The target is the FecR C-terminal domain-containing protein of Williamwhitmania taraxaci.

Target sequence: MPNGSKVSFFYREAPLYEVFQEIERQYNVRIQSMGISNRTYTGFFRKGNLKETLDLVCQPMSLTYSIQGRMVTIK

Starting nanobody, numbered sequentially along the chain: DVQLVESGGGLVQPGGSLRLSCAASESISSVAVLAWYRQGPGEQRELVAVIFIDGDTGYADSVKGRFTISRDNAKNMVYLLMSNLRPEDTAVYYCNRYYGDPWGQGTQVTVSS

In silico complex, binder last:
């Protein structure tokens, strides 16, 4: 049986606000972003660690991020 | 810079199986995420399956339970075993690093009409 603790999230042309909301839920963080929430994302992440997830989302979108406590800023 | 050459595509009937192969020009043993993508006629390229360096895998909902990605680091190969194929699986399939360039020519899979 596959390990249920390895949850994957695949997106096809999904608005970034949807992706960000899932990240907030999975890692109990708040994401702040300016003017990019309606851009579309095609890709995936797995629940594992926040940095890996942010890399998998931000790199394909040419975005940068910073983490301070439970606050993530993406621009 | 890393060249990935896809092969193993062909014409197959619905319900059939194929195994796609991807040969890398350089070692893949340190590549964090390898992936298969596909692009159907008139469609955008979509992510189908991923395999992490630690062996963990992920699949798009449309192929989950039917496709299996694997990697053989010793042979510099990535594979996609496709079973229970459907007409909507018809596409050119590409192998690549999760976010990388350049793209290979791909390998055509046609599930019979």
């Amino acid at each position: 049986m596959p390990n249920g603790s390895k949850v994957s999230f695949f997106y096809r042309e999904a608005p970034l606000y949807e992706v960000f909301q899932e990240i907030e839920r999975q890692y109990n963080v708040r994401i702040q972003s300016m003017g990019i929430s309606n851009r579309t994302y095609t890709g995936f992440f797995r629940k594992g660690n926040l940095k890996e997830t942010l890399d998998l989302v931000c790199q394909p979108m040419s975005l940068t991020y910073s983490i301070q406590g439970r606050m993530v800023t993406i621009k | 810079d890393v060249q990935l050459v896809e092969s193993g595509g062909g014409l197959v009937q619905p319900g059939g199986s194929l195994r796609l192969s991807c040969a890398a020009s350089e070692s893949i043993s340190s590549v964090a995420v390898l992936a298969w993508y596909r692009q159907g006629p008139g469609e955008q390229r979509e992510l189908v399956a991923v395999i992490f360096i630690d062996g963990d895998t992920g699949y798009a909902d449309s192929v989950k339970g039917r496709f299996t990605i694997s990697r053989d680091n010793a042979k510099n190969m990535v594979y996609l075993l496709m079973s229970n194929l459907r007409p909507e699986d018809t596409a050119v399939y590409y192998c690549n690093r999760y976010y990388g360039d350049p793209w290979g020519q791909g390998t055509q899979v046609t599930v019979s009409s």

All structures and effects on binding here are computed predictions, untested by experiment.

Round 1 tries G58F in the binder's CDR2, where Gly58 only grazes the target's Ser8 and Phe10. The replacement is predicted to be deleterious, and the starting design remains the incumbent. The variant cannot be placed on the target with confidence. There may be too little room for a ring here, or the backbone may need glycine's flexibility.

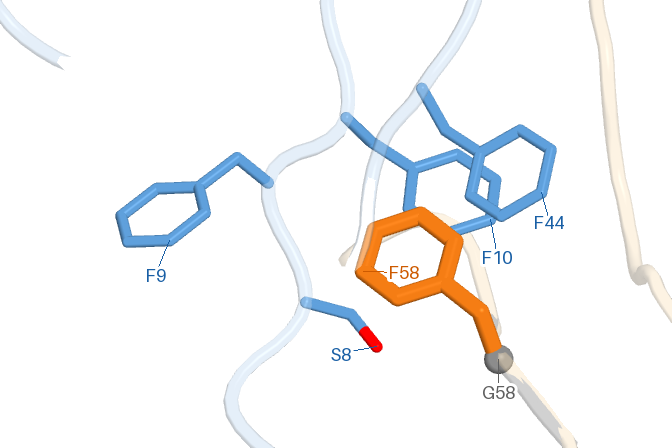
G58F overlaid on the incumbent's pose near target Ser8, Phe9, Phe10 and Phe44, with the old side chain gray, the new one orange and target residues blue. Here and below, any dashes link polar atoms that lie close in one sampled model; the text goes by what most predictions agree on, which may be fewer bonds.

Round 2 makes V33T in CDR1, at a valine that rests against the target's Phe44. The predicted effect is deleterious, and Val33 stays. No reliable pose emerges. Threonine has nearly the shape of valine but trades a methyl for a hydroxyl, which suggests that this contact with the aromatic ring needs to be nonpolar.

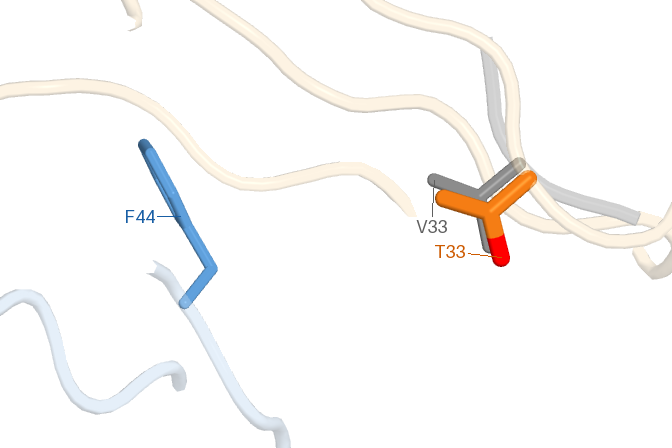
V33T beside the target's Phe44.

Round 3 combines D56R+Y98F. The binder's Asp56 forms a salt bridge with the target's Arg46. Tyr98, in CDR3, hydrogen-bonds to the target's Tyr41 and to the backbone of its Phe44 and Leu56, while packing against Gly43, Phe44, Leu56 and Pro60. The pair is predicted to be deleterious and is dropped. Its pose is uncertain. One replacement reverses a paired charge and the other removes a hydrogen-bonding hydroxyl, so either could be responsible.

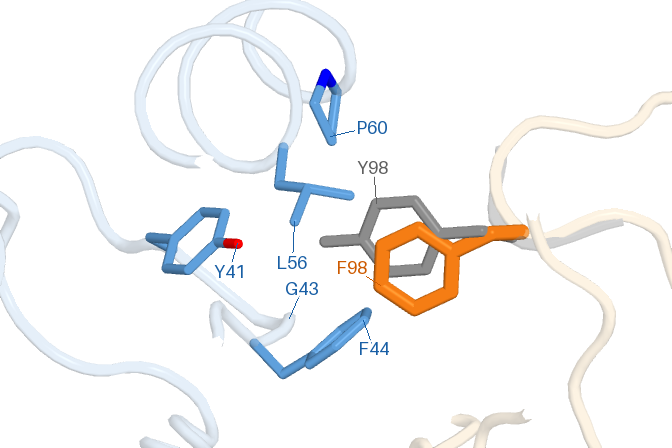
Y98F superimposed on the incumbent's pose among target Tyr41, Gly43, Phe44, Leu56 and Pro60.

Round 4 tests A32Y+Y59L. Ala32 in CDR1 has no lasting contact with the target, and Tyr59 in CDR2 just brushes the target's Phe10. Together they are predicted to be beneficial, and the variant becomes the incumbent. Tyr32 packs against and hydrogen-bonds to Glu52 on a target helix, while Leu59 stays as peripheral as its predecessor. Tyrosine's longer reach offers a plausible explanation, although this round cannot separate the two replacements.

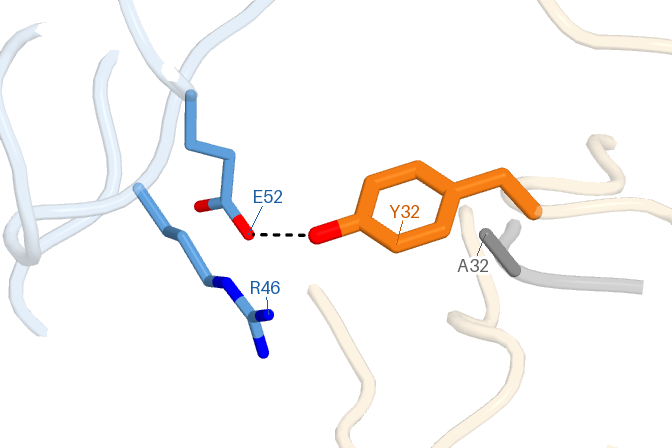
A32Y with the target's Arg46 and Glu52.

Round 5 introduces G58N, at a glycine now in light contact with the target's Lys6 and Phe10. It is predicted to be strongly deleterious, so Gly58 is kept. The model finds no dependable pose. Since a modest polar side chain fares poorly, as the aromatic one did, the position may have trouble accepting a side chain at all.

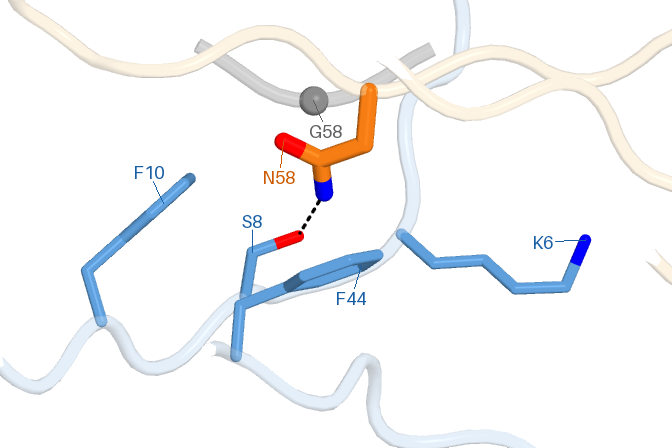
G58N near target Lys6, Ser8, Phe10 and Phe44.

Round 6 examines F52Y in CDR2. The binder's Phe52 lies against the target's Phe44, Arg46 and Leu56. The change is predicted to be deleterious and is not retained. Tyr52 still meets Arg46 and Leu56 but loses Phe44, and the framework's Glu43 loses a salt bridge to the target's Arg12. The added hydroxyl may be hard to accommodate without moving the ring off its hydrophobic partner.

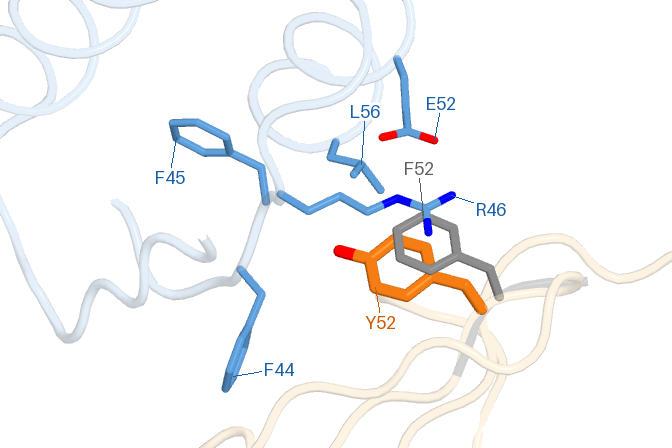
F52Y among target Phe44, Phe45, Arg46, Glu52 and Leu56.

Round 7 tries F52W, replacing the same ring that touches target Phe44, Arg46 and Leu56. This too is predicted to be deleterious, and Phe52 stays. Trp52 keeps the first two contacts, but the pose shifts. The binder's Ala35 and Tyr99 pick up target Phe44 and Thr42, respectively, while its Glu43 loses the salt bridge to Arg12, its Glu46 stops packing on that arginine, and its Leu47 leaves target Gly43. The bulky indole seems to fit only by displacing the binder.

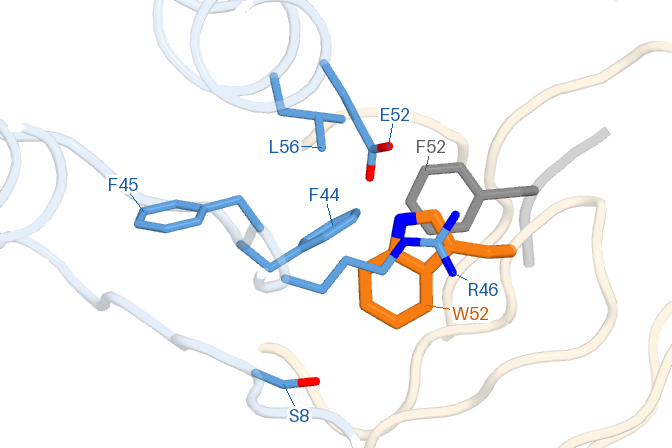
F52W with target Ser8, Phe44, Phe45, Arg46, Glu52 and Leu56.

Round 8 changes CDR3 with Y99T+G100P. Tyr99 hydrogen-bonds to the target's Gln59 and packs against its Pro60, whereas Gly100 makes no consistent contact. The prediction is beneficial, and both replacements enter the incumbent. Thr99 now leans on Gln59, Pro100 takes over the contact with Pro60, and the binder's Arg97 and Tyr98 gain backbone hydrogen bonds to Gln59. A smaller side chain followed by a rigid proline may settle the loop against this helix, but neither can be credited alone.

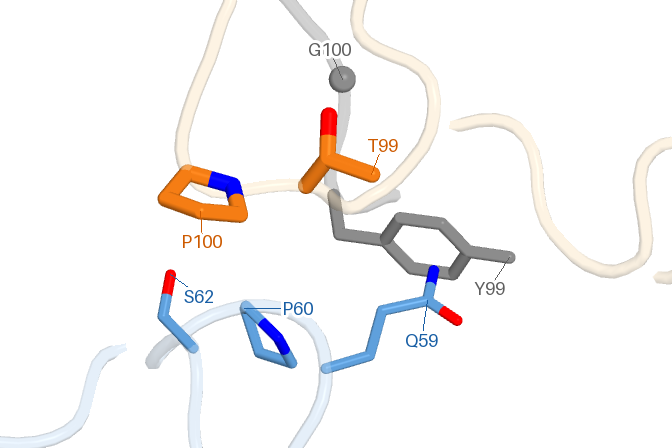
Y99T+G100P beside target Gln59, Pro60 and Ser62.

Round 9 pairs V33E+F52D. Both original residues touch the target's Phe44, and Phe52 also reaches its Arg46 and Leu56. A strongly deleterious effect is predicted, leaving the incumbent unchanged. There is no trustworthy pose to inspect. Two carboxylates would probably be costly to bury against a hydrophobic patch, even with an arginine nearby.

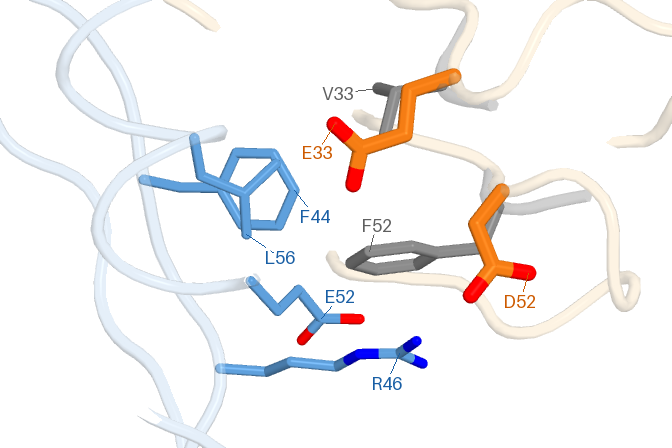
V33E+F52D overlaid on the incumbent's pose near target Phe44, Arg46, Glu52 and Leu56.

Round 10 tests L59K+Y98F. The binder's Leu59 skims the target's Phe10, while Tyr98 holds its hydrogen bonds and packing around target Tyr41, Phe44 and Leu56, plus the backbone bond to Gln59. The combination is predicted to be strongly deleterious and is set aside. Its placement is unresolved. Loss of the Tyr98 hydroxyl, shared with round 3, is the more obvious suspect, though the new lysine could contribute.

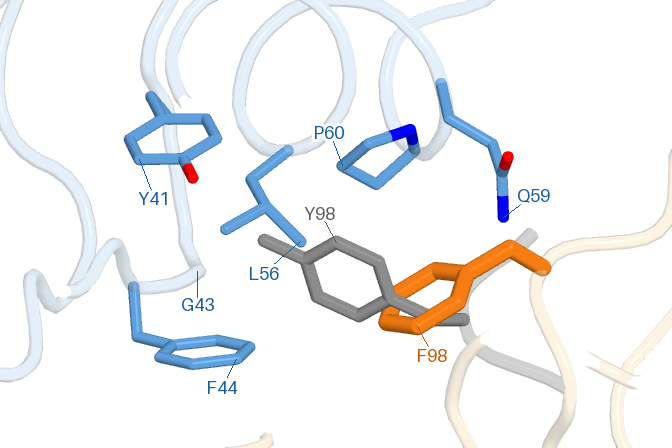
Y98F superimposed on the incumbent's pose among target Tyr41, Gly43, Phe44, Leu56, Gln59 and Pro60.

Round 11 makes F52I, again at the ring lying against target Phe44, Arg46 and Leu56. The replacement is predicted to be beneficial and joins the incumbent. Ile52 retains Phe44 and Arg46 but gives up Leu56, so added contacts do not explain the gain. Taken with the tyrosine and tryptophan results, it suggests that a compact hydrophobic side chain fits here more comfortably than a ring.

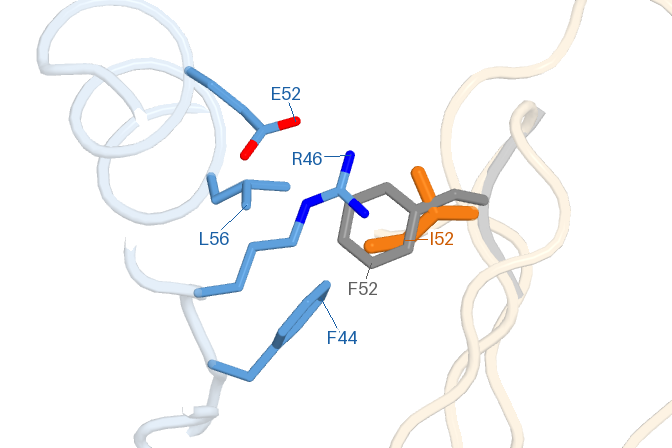
F52I with target Phe44, Arg46, Glu52 and Leu56.

Round 12 tries V31I+I52L. Val31 in CDR1 has no persistent partner on the target, and Ile52 packs against target Phe44 and Arg46. The pair is predicted to be neutral, so the incumbent stands. Ile31 likewise stays clear of the target, and Leu52 makes the same contacts as isoleucine. Position 52 appears to accept either branching pattern at this size.

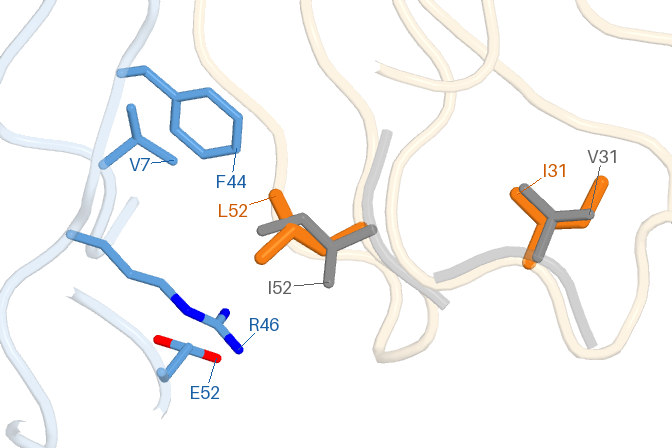
V31I+I52L with target Val7, Phe44, Arg46 and Glu52.

Round 13 combines V50F+Y98T. Val50 in CDR2 touches the target's Phe44, and Tyr98 spans the site from that strand to the helix bearing target Leu56 and Pro60. These replacements are predicted to be strongly deleterious, and neither is kept. The model cannot settle on a pose. Phenylalanine may crowd Phe44, while threonine, despite its hydroxyl, is probably too short to stand in for tyrosine.

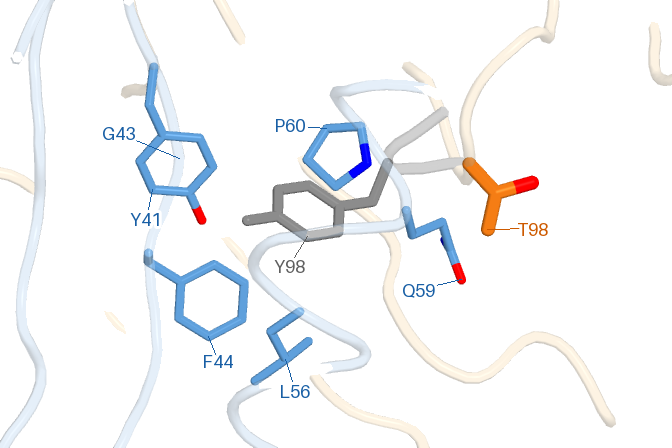
Y98T overlaid on the incumbent's pose among target Tyr41, Gly43, Phe44, Leu56, Gln59 and Pro60.

Round 14 introduces D54I in CDR2, where Asp54 is one of two aspartates salt-bridged to the target's Arg46. The predicted result is strongly deleterious, and Asp54 remains. Ile54 hardly reaches the arginine, and a new backbone hydrogen bond from the binder's Gln44 to target Arg12 does not compensate. The lost charge pair is the likely cause, implying that the binder's Asp56 is not enough by itself.

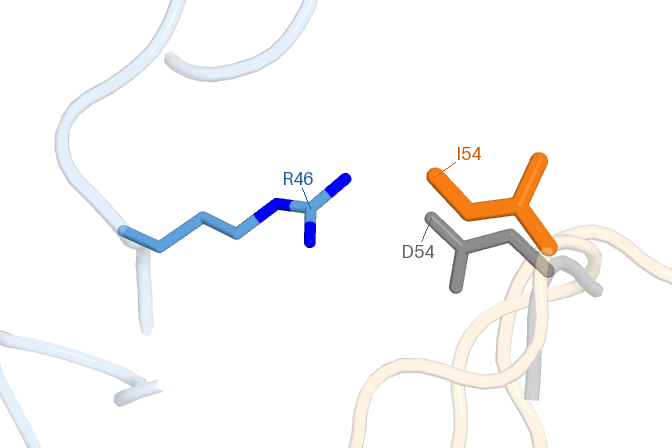
D54I beside the target's Arg46.

Round 15 tests L59Y, restoring the starting residue where leucine only brushes the target's Phe10. The reversion is predicted to be neutral, and the incumbent keeps Leu59. Tyr59 makes the same marginal contact. With these two residues seemingly interchangeable, the gain in round 4 most likely comes from A32Y.

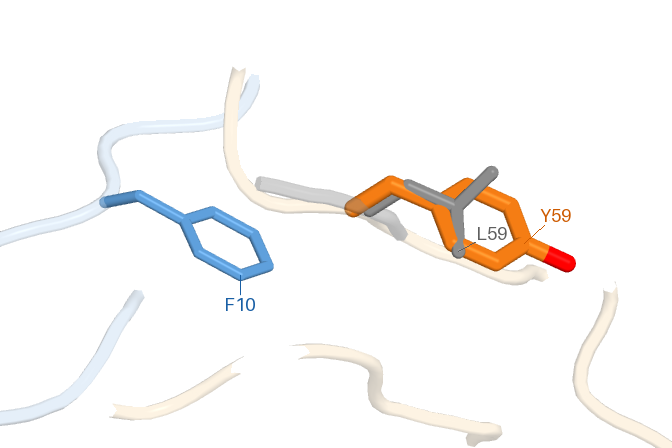
L59Y near the target's Phe10.

Round 16 applies D54E+D56S to the two aspartates that pair with the target's Arg46. The change is predicted to be deleterious, and both aspartates stay. Glu54 preserves a salt bridge, Ser56 offers just a hydrogen bond, and the binder's Gln44 gains a backbone hydrogen bond to target Arg12. The arginine probably prefers two charged partners, although glutamate's extra length may also matter.

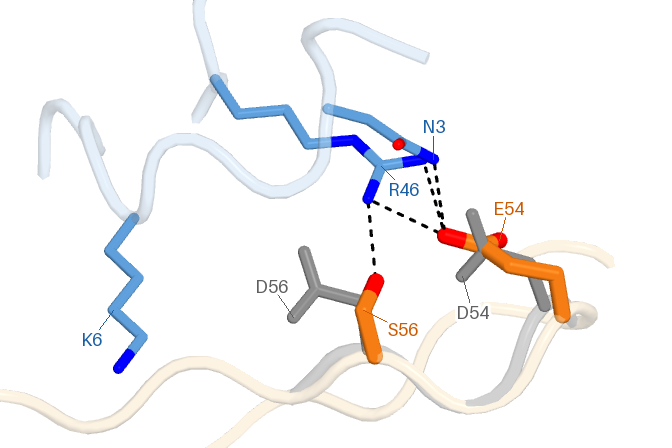
D54E+D56S with target Asn3, Lys6 and Arg46.

Round 17 tries G58W, at the glycine that lightly touches target Phe10. It is predicted to be strongly deleterious and is discarded. Trp58 packs against the target's Lys6, Ser8, Phe44 and Arg46, but the binder's Val33 and Leu47 both lose Phe44. The new contacts thus seem to come at the expense of more valuable ones. As with phenylalanine and asparagine, the result suggests that the fit depends on having glycine here.

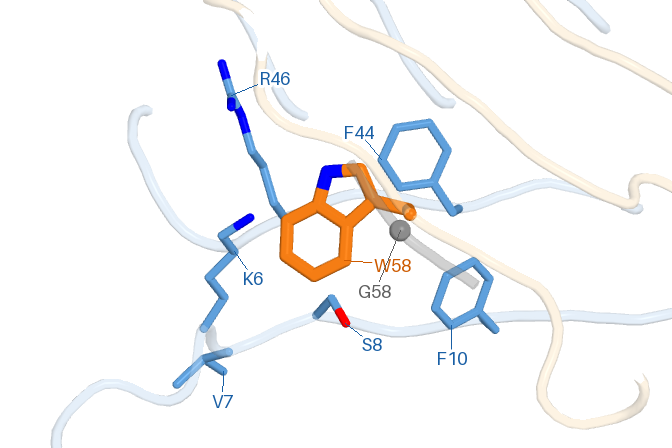
G58W among target Lys6, Val7, Ser8, Phe10, Phe44 and Arg46.

Round 18 pairs V50R+I52V. Both original residues pack against the target's Phe44, and Ile52 also touches its Arg46. Strongly deleterious is the prediction, so the incumbent is unchanged. No convincing pose is found. A long, charged arginine in the hydrophobic cluster seems the likelier problem, but shortening position 52 to valine cannot be ruled out.

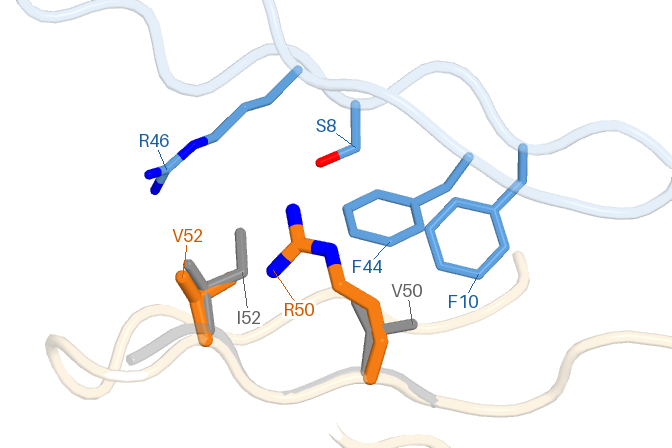
V50R+I52V superimposed on the incumbent's pose near target Ser8, Phe10, Phe44 and Arg46.

Round 19 makes D56R alone, replacing an aspartate salt-bridged to the target's Arg46. The reversal is predicted to be strongly deleterious, and Asp56 is retained. Arg56 forms a salt bridge with target Glu52 but presses against the like-charged Arg46. The binder's Asp54 loses its own bridge to Arg46 and ends up close to the negative Glu52, while Tyr32 and Val33 stop packing on target Glu52 and Phe44, respectively. One new charge pair apparently cannot offset this disruption, which also means that round 3 does not establish a cost for Y98F.

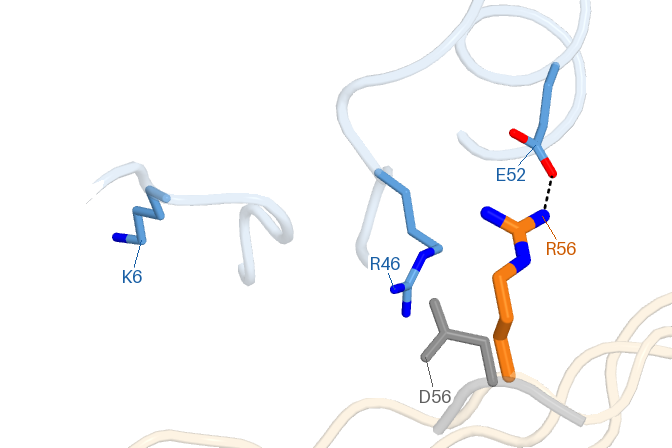
D56R with target Lys6, Arg46 and Glu52.

The best design overall is the incumbent from round 11, carrying A32Y+F52I+Y59L+Y99T+G100P. Together these replacements are predicted to be strongly beneficial relative to the start, and the interface is modelled with confidence.

Final sequence: DVQLVESGGGLVQPGGSLRLSCAASESISSVYVLAWYRQGPGEQRELVAVIIIDGDTGLADSVKGRFTISRDNAKNMVYLLMSNLRPEDTAVYYCNRYTPDPWGQGTQVTVSS

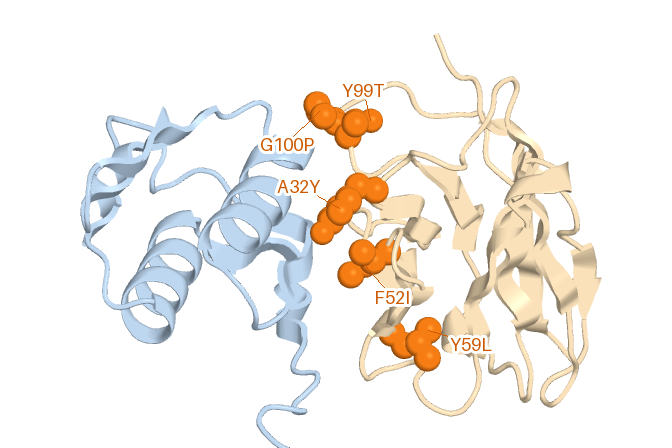
The whole final complex, with the target pale blue, the binder pale orange and side chains that differ from the start as orange spheres.

The predictions favor compact, nonpolar side chains around the target's Phe44: the binder's Val33, Leu47 and Val50, with isoleucine or leucine at 52. They also favor two acidic partners for the target's Arg46, Asp54 and Asp56, and a tyrosine at 32 to reach the target's Glu52.

In CDR3, Tyr98 links the target's strand and helix through packing and hydrogen bonds. Every variant lacking it is predicted to be worse, though each carries a second replacement. Thr99 and Pro100 are favored as a pair against target Gln59 and Pro60. The framework contacts are present in the best design but not directly tested: binder Glu43 and Glu46 with target Arg12, Gln44 with Glu13, and Leu47 and Ala60 with Phe10.

The predictions argue against replacing Gly58, putting aromatic rings at 52, introducing polar or charged groups into the cluster around Phe44, and removing or reversing the negative charges beside Arg46. Binder positions 31 and 59 contribute little contact and appear to tolerate conservative or hydrophobic alternatives.